Researcher: A tyrosine on a loop, beside a stretch of glycine-containing strands, marks this site on a DUF6252 family protein from Pedobacter. The sequence may be just one domain of it.

The target is: NGEVWLPKGGLLDQKLDLTYDPTYAGGSFGIFANRLLSSEDKMKLSIGLTGVNKTGTYYFNNNGVIYRNSKSDCYYFENRIVSGSLTITKLDLINKFISGTFEFKLEKSGCPIINATQGRFDLKIE

The starting 75-residue minibinder is: NEEEEEVVARSSRRRKLRPGDEFFLFTKDGEIYFARVDADGEVEVRADPPDLEVLEAWFDEVDGRPVVRLRVRRL

Co-folded model of the target and the binder:
């Protein structure tokens, strides 16, 4: 449970793919991350937000985090977010970079609690 | 009490989608849906809202941009 996420996104095969369109949905923002711990131990994380138009903290709601790994039938989506937020610390549309942090807690009956702390990303928009 | 509507959504992924890909769909109004591409290359949407049912979903294009169209029903 106390899972630790990467100090820097976009490294290794755990790279984050980021999309950001400031002209759609008030600022549509998506991160997709794969983490390969071994050939049989893979984790996938997806983060989605809308209304992201400036630096600051955005709170997750019903759909904003999806998590799964290859070792489990547990698939954390919709209505599984107990708490969580994503903070944009840098939003540079000239150089096309977005930086920030995230954290969240997911719960699903019959499945382990997922605590992501100190999630980080520093990615180029494209 | 039930109404159906058609909604246009954009993928959270910029790259070409492939079978097995998982992603979010964003609507212009800021709603977020979970989606994946099934083995046949068709989009499968898994709606989260308690009062909404996704009846159909399919890939389409608007002004040269790939989108997903959804037909939904509010319960």
């Amino acid at each position: 449970n106390g899972e630790v996420w990467l100090p820097k996104g976009g490294l290794l095969d755990q790279k984050l793919d980021l999309t950001y369109d400031p002209t759609y949905a008030g600022g549509s923002f998506g991160i997709f991350a794969n983490r390969l711990l071994s050939s049989e131990d893979k984790m996938k994380l997806s983060i989605g937000l809308t209304g992201v138009n400036k630096t600051g903290t955005y709170y997750f709601n019903n759909n904003g985090v999806i998590y799964r790994n290859s070792k489990s039938d547990c698939y954390y989506f919709e209505n599984r977010i107990v708490s969580g937020s994503l903070t944009i610390t840098k939003l540079d549309l000239i150089n096309k970079f977005i930086s920030g942090t995230f954290e969240f807690k997911l719960e699903k009956s019959g499945c382990p609690i997922i605590n992501a702390t100190q999630g980080r990303f520093d990615l180029k928009i494209e | 009490n039930e109404e159906e509507e058609e909604v246009v959504a954009r993928s959270s992924r910029r790259r070409k989608l492939r079978p097995g890909d998982e992603f979010f769909l964003f609507t212009k109004d800021g709603e977020i849906y979970f989606a994946r591409v099934d083995a046949d290359g068709e989009v499968e949407v898994r709606a989260d809202p308690p009062d909404l049912e996704v009846l159909e979903a399919w890939f389409d294009e608007v002004d040269g941009r790939p989108v997903v169209r959804l037909r939904v029903r509010r319960l």

How do they meet?

Modeller: Every structure and effect on binding here is a model's prediction, not a measurement. The binder's second and third strands lie across the target's strands around Gly48, and its loops reach that tyrosine, Tyr24, and the acidic Asp17 and Glu78. Mutations are always in the binder, and the partners they touch are in the target.

Researcher: What does p.Phe24Met + p.Lys28Glu do? Binder Phe24 covers target Ser46 to Gly48 and Gly64 to Ile66, while Lys28 rests on Tyr24 and makes a backbone hydrogen bond to it.

Modeller: The modelled interface improves, and this mutant becomes the current lead. Met24 keeps those partners except Val65, Glu28 keeps the Tyr24 contacts, and binder Glu22 gains a salt bridge to target Lys44. Flexible methionine may fit the surface more easily, but neither mutation is isolated.

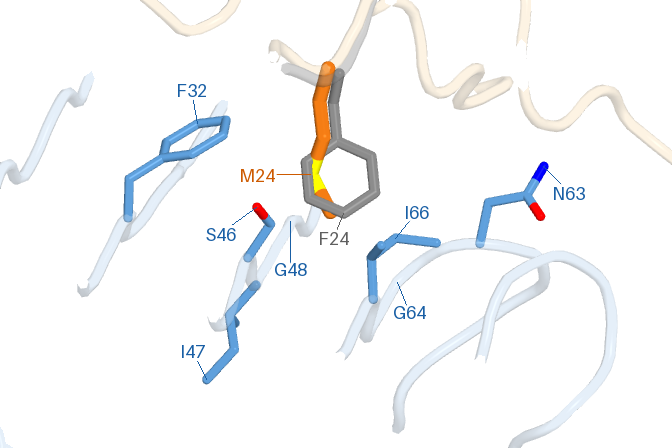
p.Phe24Met near target Ser46, Gly48 and Ile66, with the old side chain gray, the new one orange and target residues blue. The close-ups each come from a single predicted structure, whose polar contacts are dashed; a bond that most other predictions lack is treated as absent in the text.

Researcher: And p.Glu28Leu + p.Arg46Lys? Binder Glu28 has those Tyr24 contacts, and Arg46 leans on target Phe77.

Modeller: The modelled interface is about the same, so the lead stays. Leu28 still touches Tyr24, without the backbone bond, and Lys46 still meets Phe77. Preserved packing may explain the tolerance.

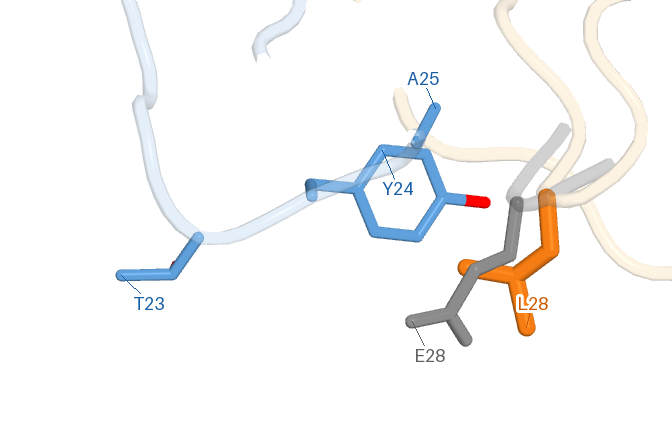
p.Glu28Leu beside target Thr23, Tyr24 and Ala25.

Researcher: What about p.Ile32Ser + p.Pro50Leu? Binder Ile32 sits against target Gly48 and Asn63, bonding to the latter through its backbone, and Pro50 touches Asn62.

Modeller: The modelled interface deteriorates sharply. Ser32 keeps the backbone bond and adds a hydrogen bond to Asn61, but leaves Gly48. Leu50 reaches Asn62 and Asn79. Glycine has no side chain, so it probably needs the binder to supply nonpolar bulk that serine lacks.

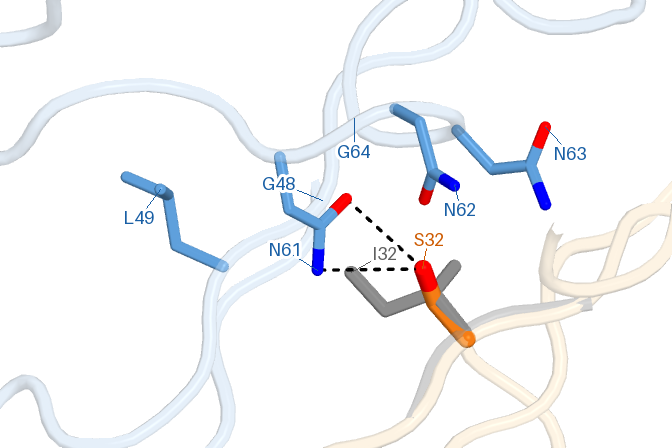
p.Ile32Ser near target Gly48, Asn61 and Asn63.

Researcher: Take p.Ala9Met + p.Arg46Tyr. Binder Ala9 grazes target Tyr24, and Arg46 lies on Phe77.

Modeller: This pair makes the modelled interface deteriorate. Tyr46 touches Ile66 as well as Phe77, but Met9 finds no steady partner, and binder Ser12 loses its backbone bond to target Thr19. Disturbance near the first strand may outweigh the added packing.

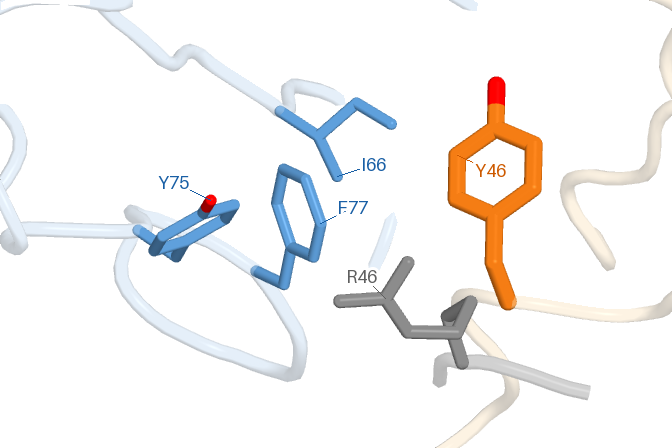
p.Arg46Tyr near target Ile66, Tyr75 and Phe77.

Researcher: How does p.Arg46Gln + p.Arg65Phe fare? Besides the Arg46 contact with Phe77, binder Arg65 has a salt bridge to target Asp21.

Modeller: The modelled interface holds level. Gln46 retains Phe77, while Phe65 has no lasting contact. Binder Arg10 also loses Asp21, but Arg13 and Arg15 pair with target Glu126, perhaps compensating.

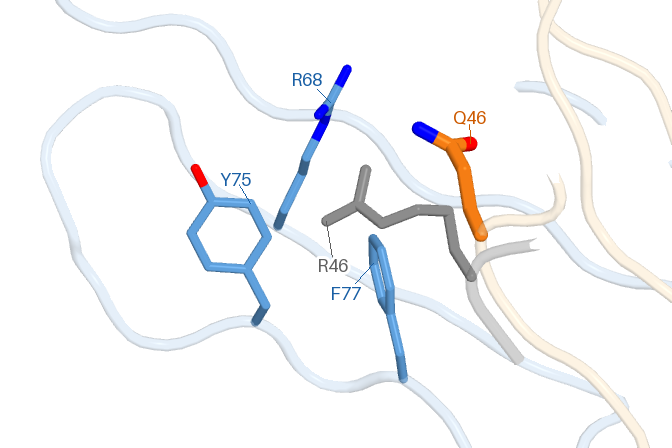
p.Arg46Gln near target Arg68, Tyr75 and Phe77.

Researcher: What happens with p.Ile32Met + p.Ala47Glu? Binder Ile32 covers target Gly48 and Asn63, and Ala47 sits against Glu78.

Modeller: The modelled interface deteriorates severely, and the binder cannot be placed reliably enough to read contacts. Repulsion between the new glutamate and target Glu78 is plausible, as is a poor fit for unbranched methionine.

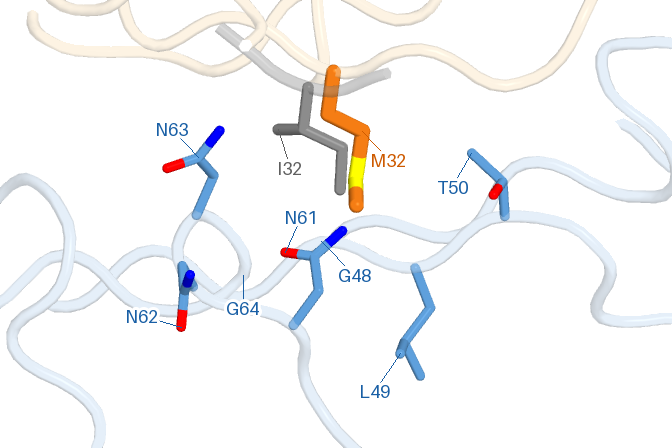
p.Ile32Met with target Gly48, Thr50 and Asn63.

Researcher: And p.Ile32Leu + p.Pro50Asn, changing the binder residues over target Gly48 and Asn63 and against Asn62?

Modeller: Here the modelled interface deteriorates. Leu32 touches Gly48 and Thr50 and keeps its backbone bond to Asn63, but Asn50 has no stable partner and binder Asp48 loses its own bond to Asn63. Either altered branching or a loop loosened by losing proline could be responsible.

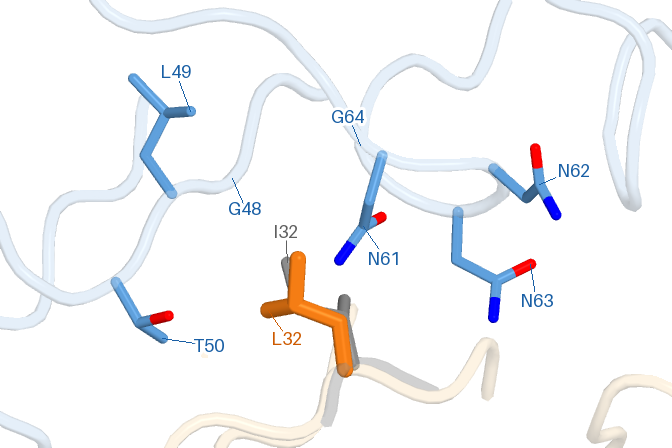
p.Ile32Leu among target Gly48, Thr50 and Asn63.

Researcher: Consider p.Arg14Met + p.Glu28Asn. Binder Arg14 touches target Glu126 and bonds to its backbone, and Glu28 lies against Tyr24.

Modeller: Little changes in the modelled interface. Met14 only brushes Thr19, while Asn28 keeps the Tyr24 contacts and bonds to the Ala25 backbone. Binder Arg15 picks up target Asp17 and Glu126, so a neighbouring arginine can apparently stand in.

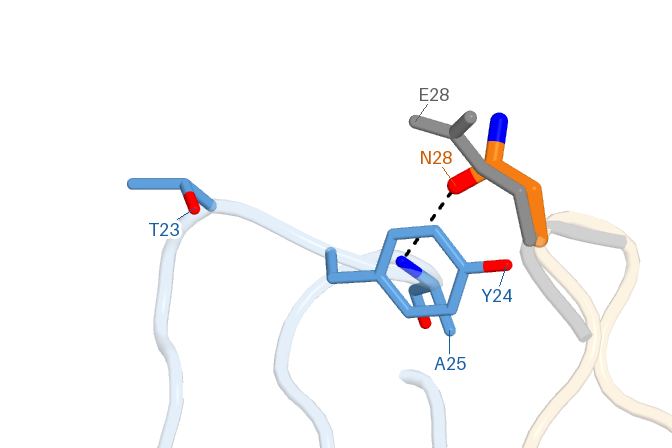
p.Glu28Asn beside target Tyr24 and Ala25.

Researcher: What of p.Phe26Ile + p.Ile32Asn? Binder Phe26 spans target Tyr24, Ser28, Gly48 and Thr50, with a backbone bond to Tyr24, and Ile32 covers Gly48 and Asn63.

Modeller: The modelled interface deteriorates. Ile26 retains only Tyr24. Asn32 hydrogen-bonds along Asn61 to Asn63 but leaves Gly48. The new polar bonds seem a poor exchange for the packing lost at both positions.

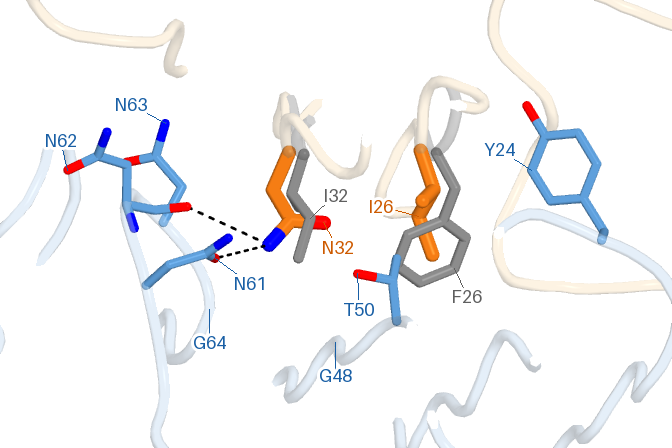
p.Phe26Ile + p.Ile32Asn near target Tyr24, Gly48 and Asn63.

Researcher: And p.Ala9Met + p.Asp48Arg? Binder Ala9 skims target Tyr24, while Asp48 has a backbone bond to Asn63 and sits near the similarly charged Glu78.

Modeller: With these, the modelled interface deteriorates. Met9 hardly reaches Tyr24, Arg48 holds no partner, and binder Glu22 loses target Lys44. Reversing the charge yields no salt bridge, perhaps because arginine is too long here, though Met9 may share the cost.

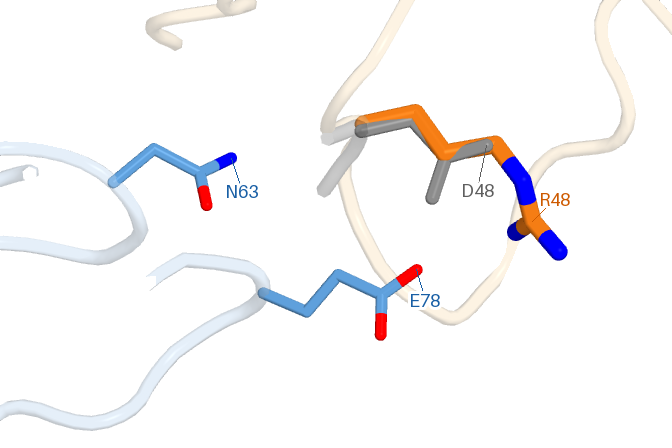
p.Asp48Arg near target Asn63 and Glu78.

Researcher: What does p.Ser12Asn + p.Asp48Ala do? Binder Ser12 has a backbone bond to target Thr19, and Asp48 bonds to Asn63 close to Glu78.

Modeller: The modelled interface improves, giving a new current lead. Asn12 touches Thr19 and hydrogen-bonds to it and to the Ser28 backbone. Ala48 makes backbone bonds to Asn63 and Glu78. The amide's reach and relief from charge repulsion could both help.

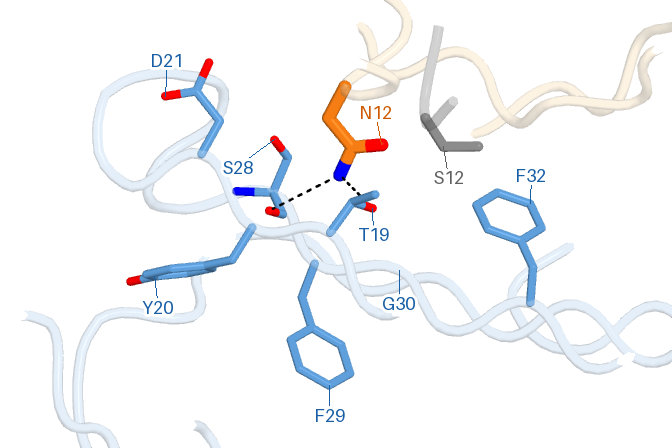
p.Ser12Asn near target Thr19 and Ser28.

Researcher: How about p.Phe26Trp + p.Ile32Val? Binder Phe26 now rests on target Tyr24, Ser28 and Thr50. Ile32 covers Gly48 to Thr50 and bonds to Asn63.

Modeller: Against the new lead, the modelled interface deteriorates. Trp26 adds packing on Phe29 and Gly30 and bonds to the Phe29 and Leu49 backbones. However, shorter Val32 loses Thr50, and binder Arg13 leaves target Phe32. The larger ring may unsettle its neighbours.

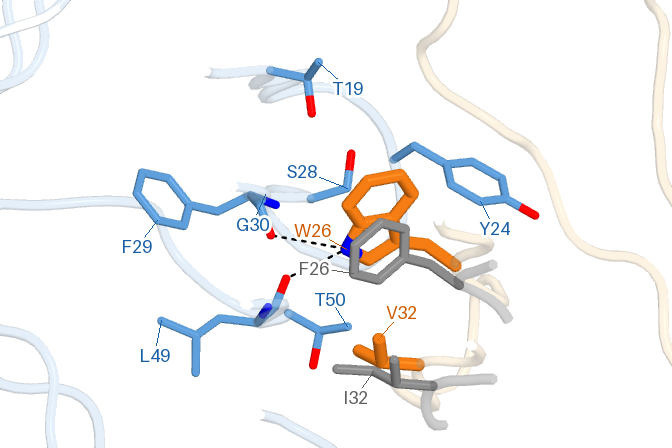
p.Phe26Trp + p.Ile32Val near target Phe29, Leu49 and Thr50.

Researcher: Then p.Arg13Asp + p.Glu28Ala? Binder Arg13 lies along target Thr19 and Phe32, and Glu28 against Tyr24.

Modeller: The modelled interface deteriorates markedly. Ala28 keeps the Tyr24 contacts, but Asp13 scarcely reaches either partner, and binder Asn12 loses its Thr19 bond. Since position 28 tolerates other changes, the likelier cause is a short acidic side chain near target Asp17 and Glu126.

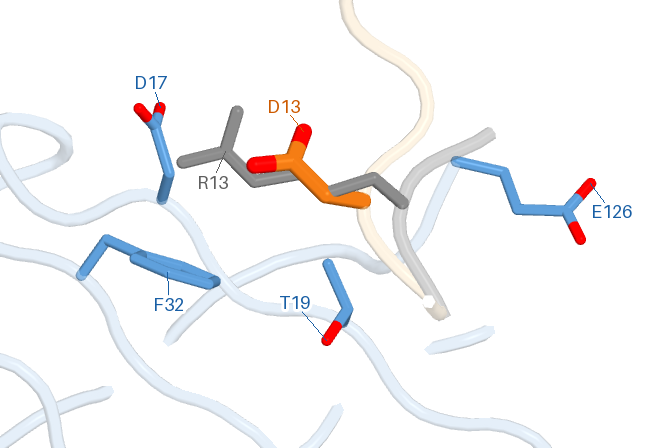
p.Arg13Asp near target Asp17, Thr19, Phe32 and Glu126.

Researcher: And p.Phe26Trp + p.Ala47Asn? Binder Phe26 meets target Tyr24, Ser28 and Thr50, and Ala47 meets Glu78.

Modeller: Once more the modelled interface deteriorates. Trp26 trades Thr50 for Phe29, Gly30 and a bond to the Leu49 backbone. Asn47 bonds to Asn63 and adds Ile66 and Phe77, yet binder Asn12 loses its Thr19 bond. Extra bulk may shift the fit, though neither mutation is tested alone.

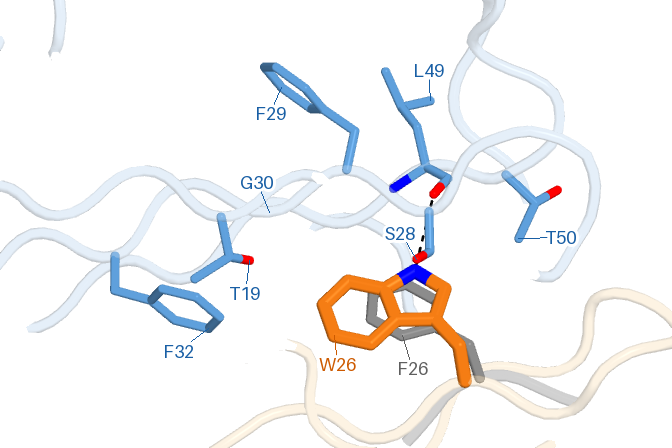
p.Phe26Trp near target Phe29, Gly30 and Leu49.

Researcher: What follows from p.Tyr33Leu + p.Phe34Leu? Binder Tyr33 has no steady partner, while Phe34 sits on target Ser46 and Ile66.

Modeller: The modelled interface deteriorates. The binder shifts, with Leu33 grazing Asn63 and Leu34 touching Asn63, Ile66 and Phe77 but not Ser46. Binder Asn12 rearranges its bonds too. The aromatic rings may help set how this strand lies.

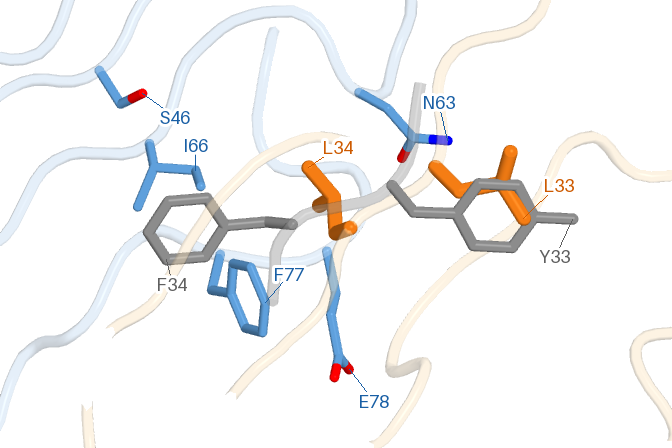
p.Tyr33Leu + p.Phe34Leu near target Ser46, Asn63 and Ile66.

Researcher: Take p.Phe26Tyr + p.Pro49Asp. Binder Phe26 lies on target Tyr24, Ser28 and Thr50, and Pro49 just brushes Asn63.

Modeller: There is a large deterioration in the modelled interface. Tyr26 keeps its partners and bonds to the Phe29 backbone, while Asp49 grazes acidic Glu78. Binder Ile32 loses its Asn63 bond and Ala47 leaves Glu78. Repulsion and a less rigid loop are plausible causes, but the added hydroxyl may contribute.

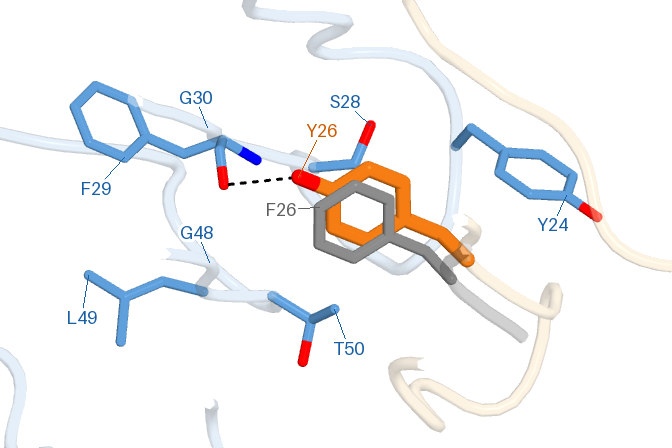
p.Phe26Tyr near target Tyr24, Phe29 and Thr50.

Researcher: What about p.Asn12Gln + p.Pro49Tyr? Binder Asn12 links target Thr19 to the Ser28 backbone, and Pro49 lightly touches Asn63.

Modeller: The modelled interface deteriorates steeply. The binder moves, and Gln12 reaches Phe32 and the Ile47 backbone, holding Thr19 through its own backbone. Tyr49 has no steady contact, and binder Glu22 loses target Lys44. The longer amide may not fit the original position, or the loop may need its proline.

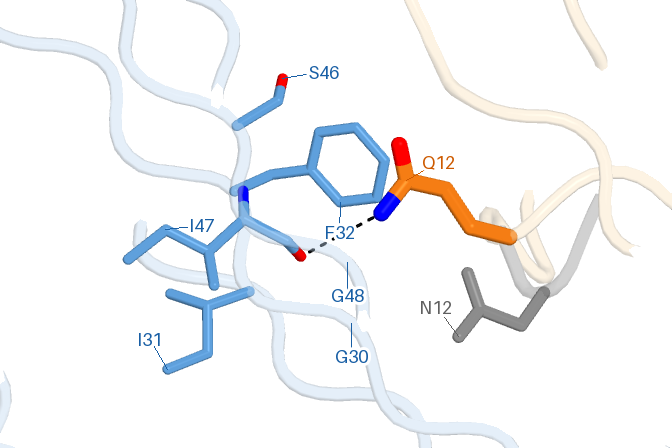
p.Asn12Gln near target Phe32 and Ile47, with the old binder laid onto the new pose.

Researcher: And p.Arg15Met + p.Glu22Lys? Binder Arg15 has no steady partner in this lead, and Glu22 pairs with target Lys44.

Modeller: This mutant's modelled interface deteriorates greatly. Met15 also lacks a partner, the binder repositions so that Lys22 touches Ala25, and Ala48 loses its bond to target Asn63. Turning a salt bridge into a meeting of positive charges is the likely cause.

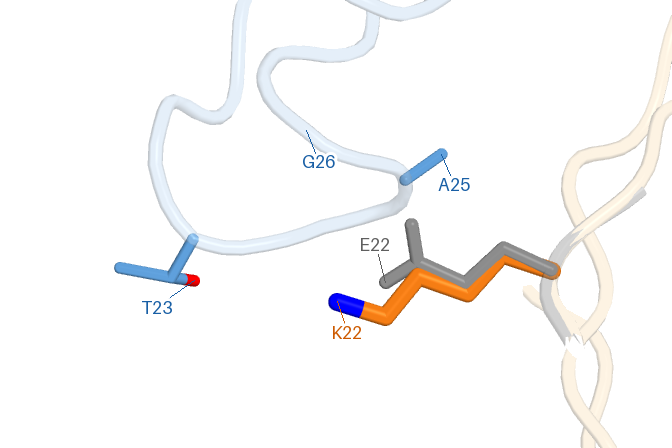
p.Glu22Lys near target Thr23, Ala25 and Gly26, with the old binder laid onto the new pose.

Researcher: How does p.Val7Ile + p.Arg46Glu fare? Binder Val7 has no lasting target contact, and Arg46 now only skims Phe77 and Glu78.

Modeller: The modelled interface improves, and this mutant becomes the current lead. Glu46 rests on Phe77 and forms a salt bridge with Lys44, while binder Glu22 gains a hydrogen bond to Asn34. Charge matching is the likely benefit, though Ile7, still without a partner, could act indirectly.

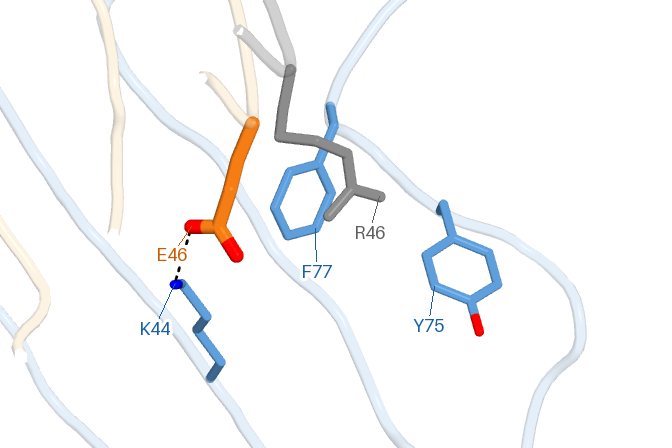
p.Arg46Glu near target Lys44, Tyr75 and Phe77.

Researcher: Which design is best overall?

Modeller: That one, carrying p.Val7Ile + p.Ser12Asn + p.Phe24Met + p.Lys28Glu + p.Arg46Glu + p.Asp48Ala. Its modelled interface is far better than the starting one and is predicted with confidence.

Its sequence is: NEEEEEIVARSNRRRKLRPGDEFMLFTEDGEIYFARVDADGEVEVEAAPPDLEVLEAWFDEVDGRPVVRLRVRRL

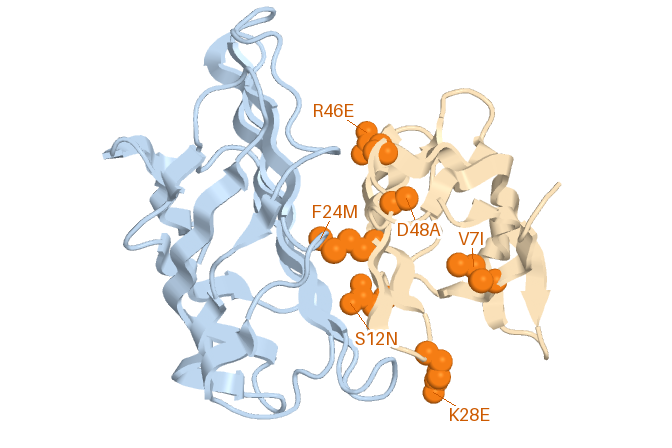
The final complex, with the target pale blue, the binder pale orange and side chains that differ from the start as orange spheres.

Researcher: What does this target want from a binder?

Modeller: The predictions favor a closely fitted nonpolar centre. Binder Met24 and Ile32 cover the strand around target Gly48, Phe26 lies against Tyr24, Ser28 and Thr50, and Phe34 meets Ser46 and Ile66. Around it, they favor asparagine at binder position 12 for target Thr19 and Ser28, arginine at 13 for Asp17 and Glu126, and glutamates at 22 and 46 for Lys44. Small, neutral residues suit binder positions 47 and 48 near target Glu78, while 14 and 28 appear more forgiving.

They disfavor acidic residues facing the target's acidic patches, lysine facing its Lys44, and replacing binder Phe26, Ile32 or the prolines at 49 and 50, even when new hydrogen bonds appear. Because every mutant carries paired mutations, these preferences for individual positions remain inferences.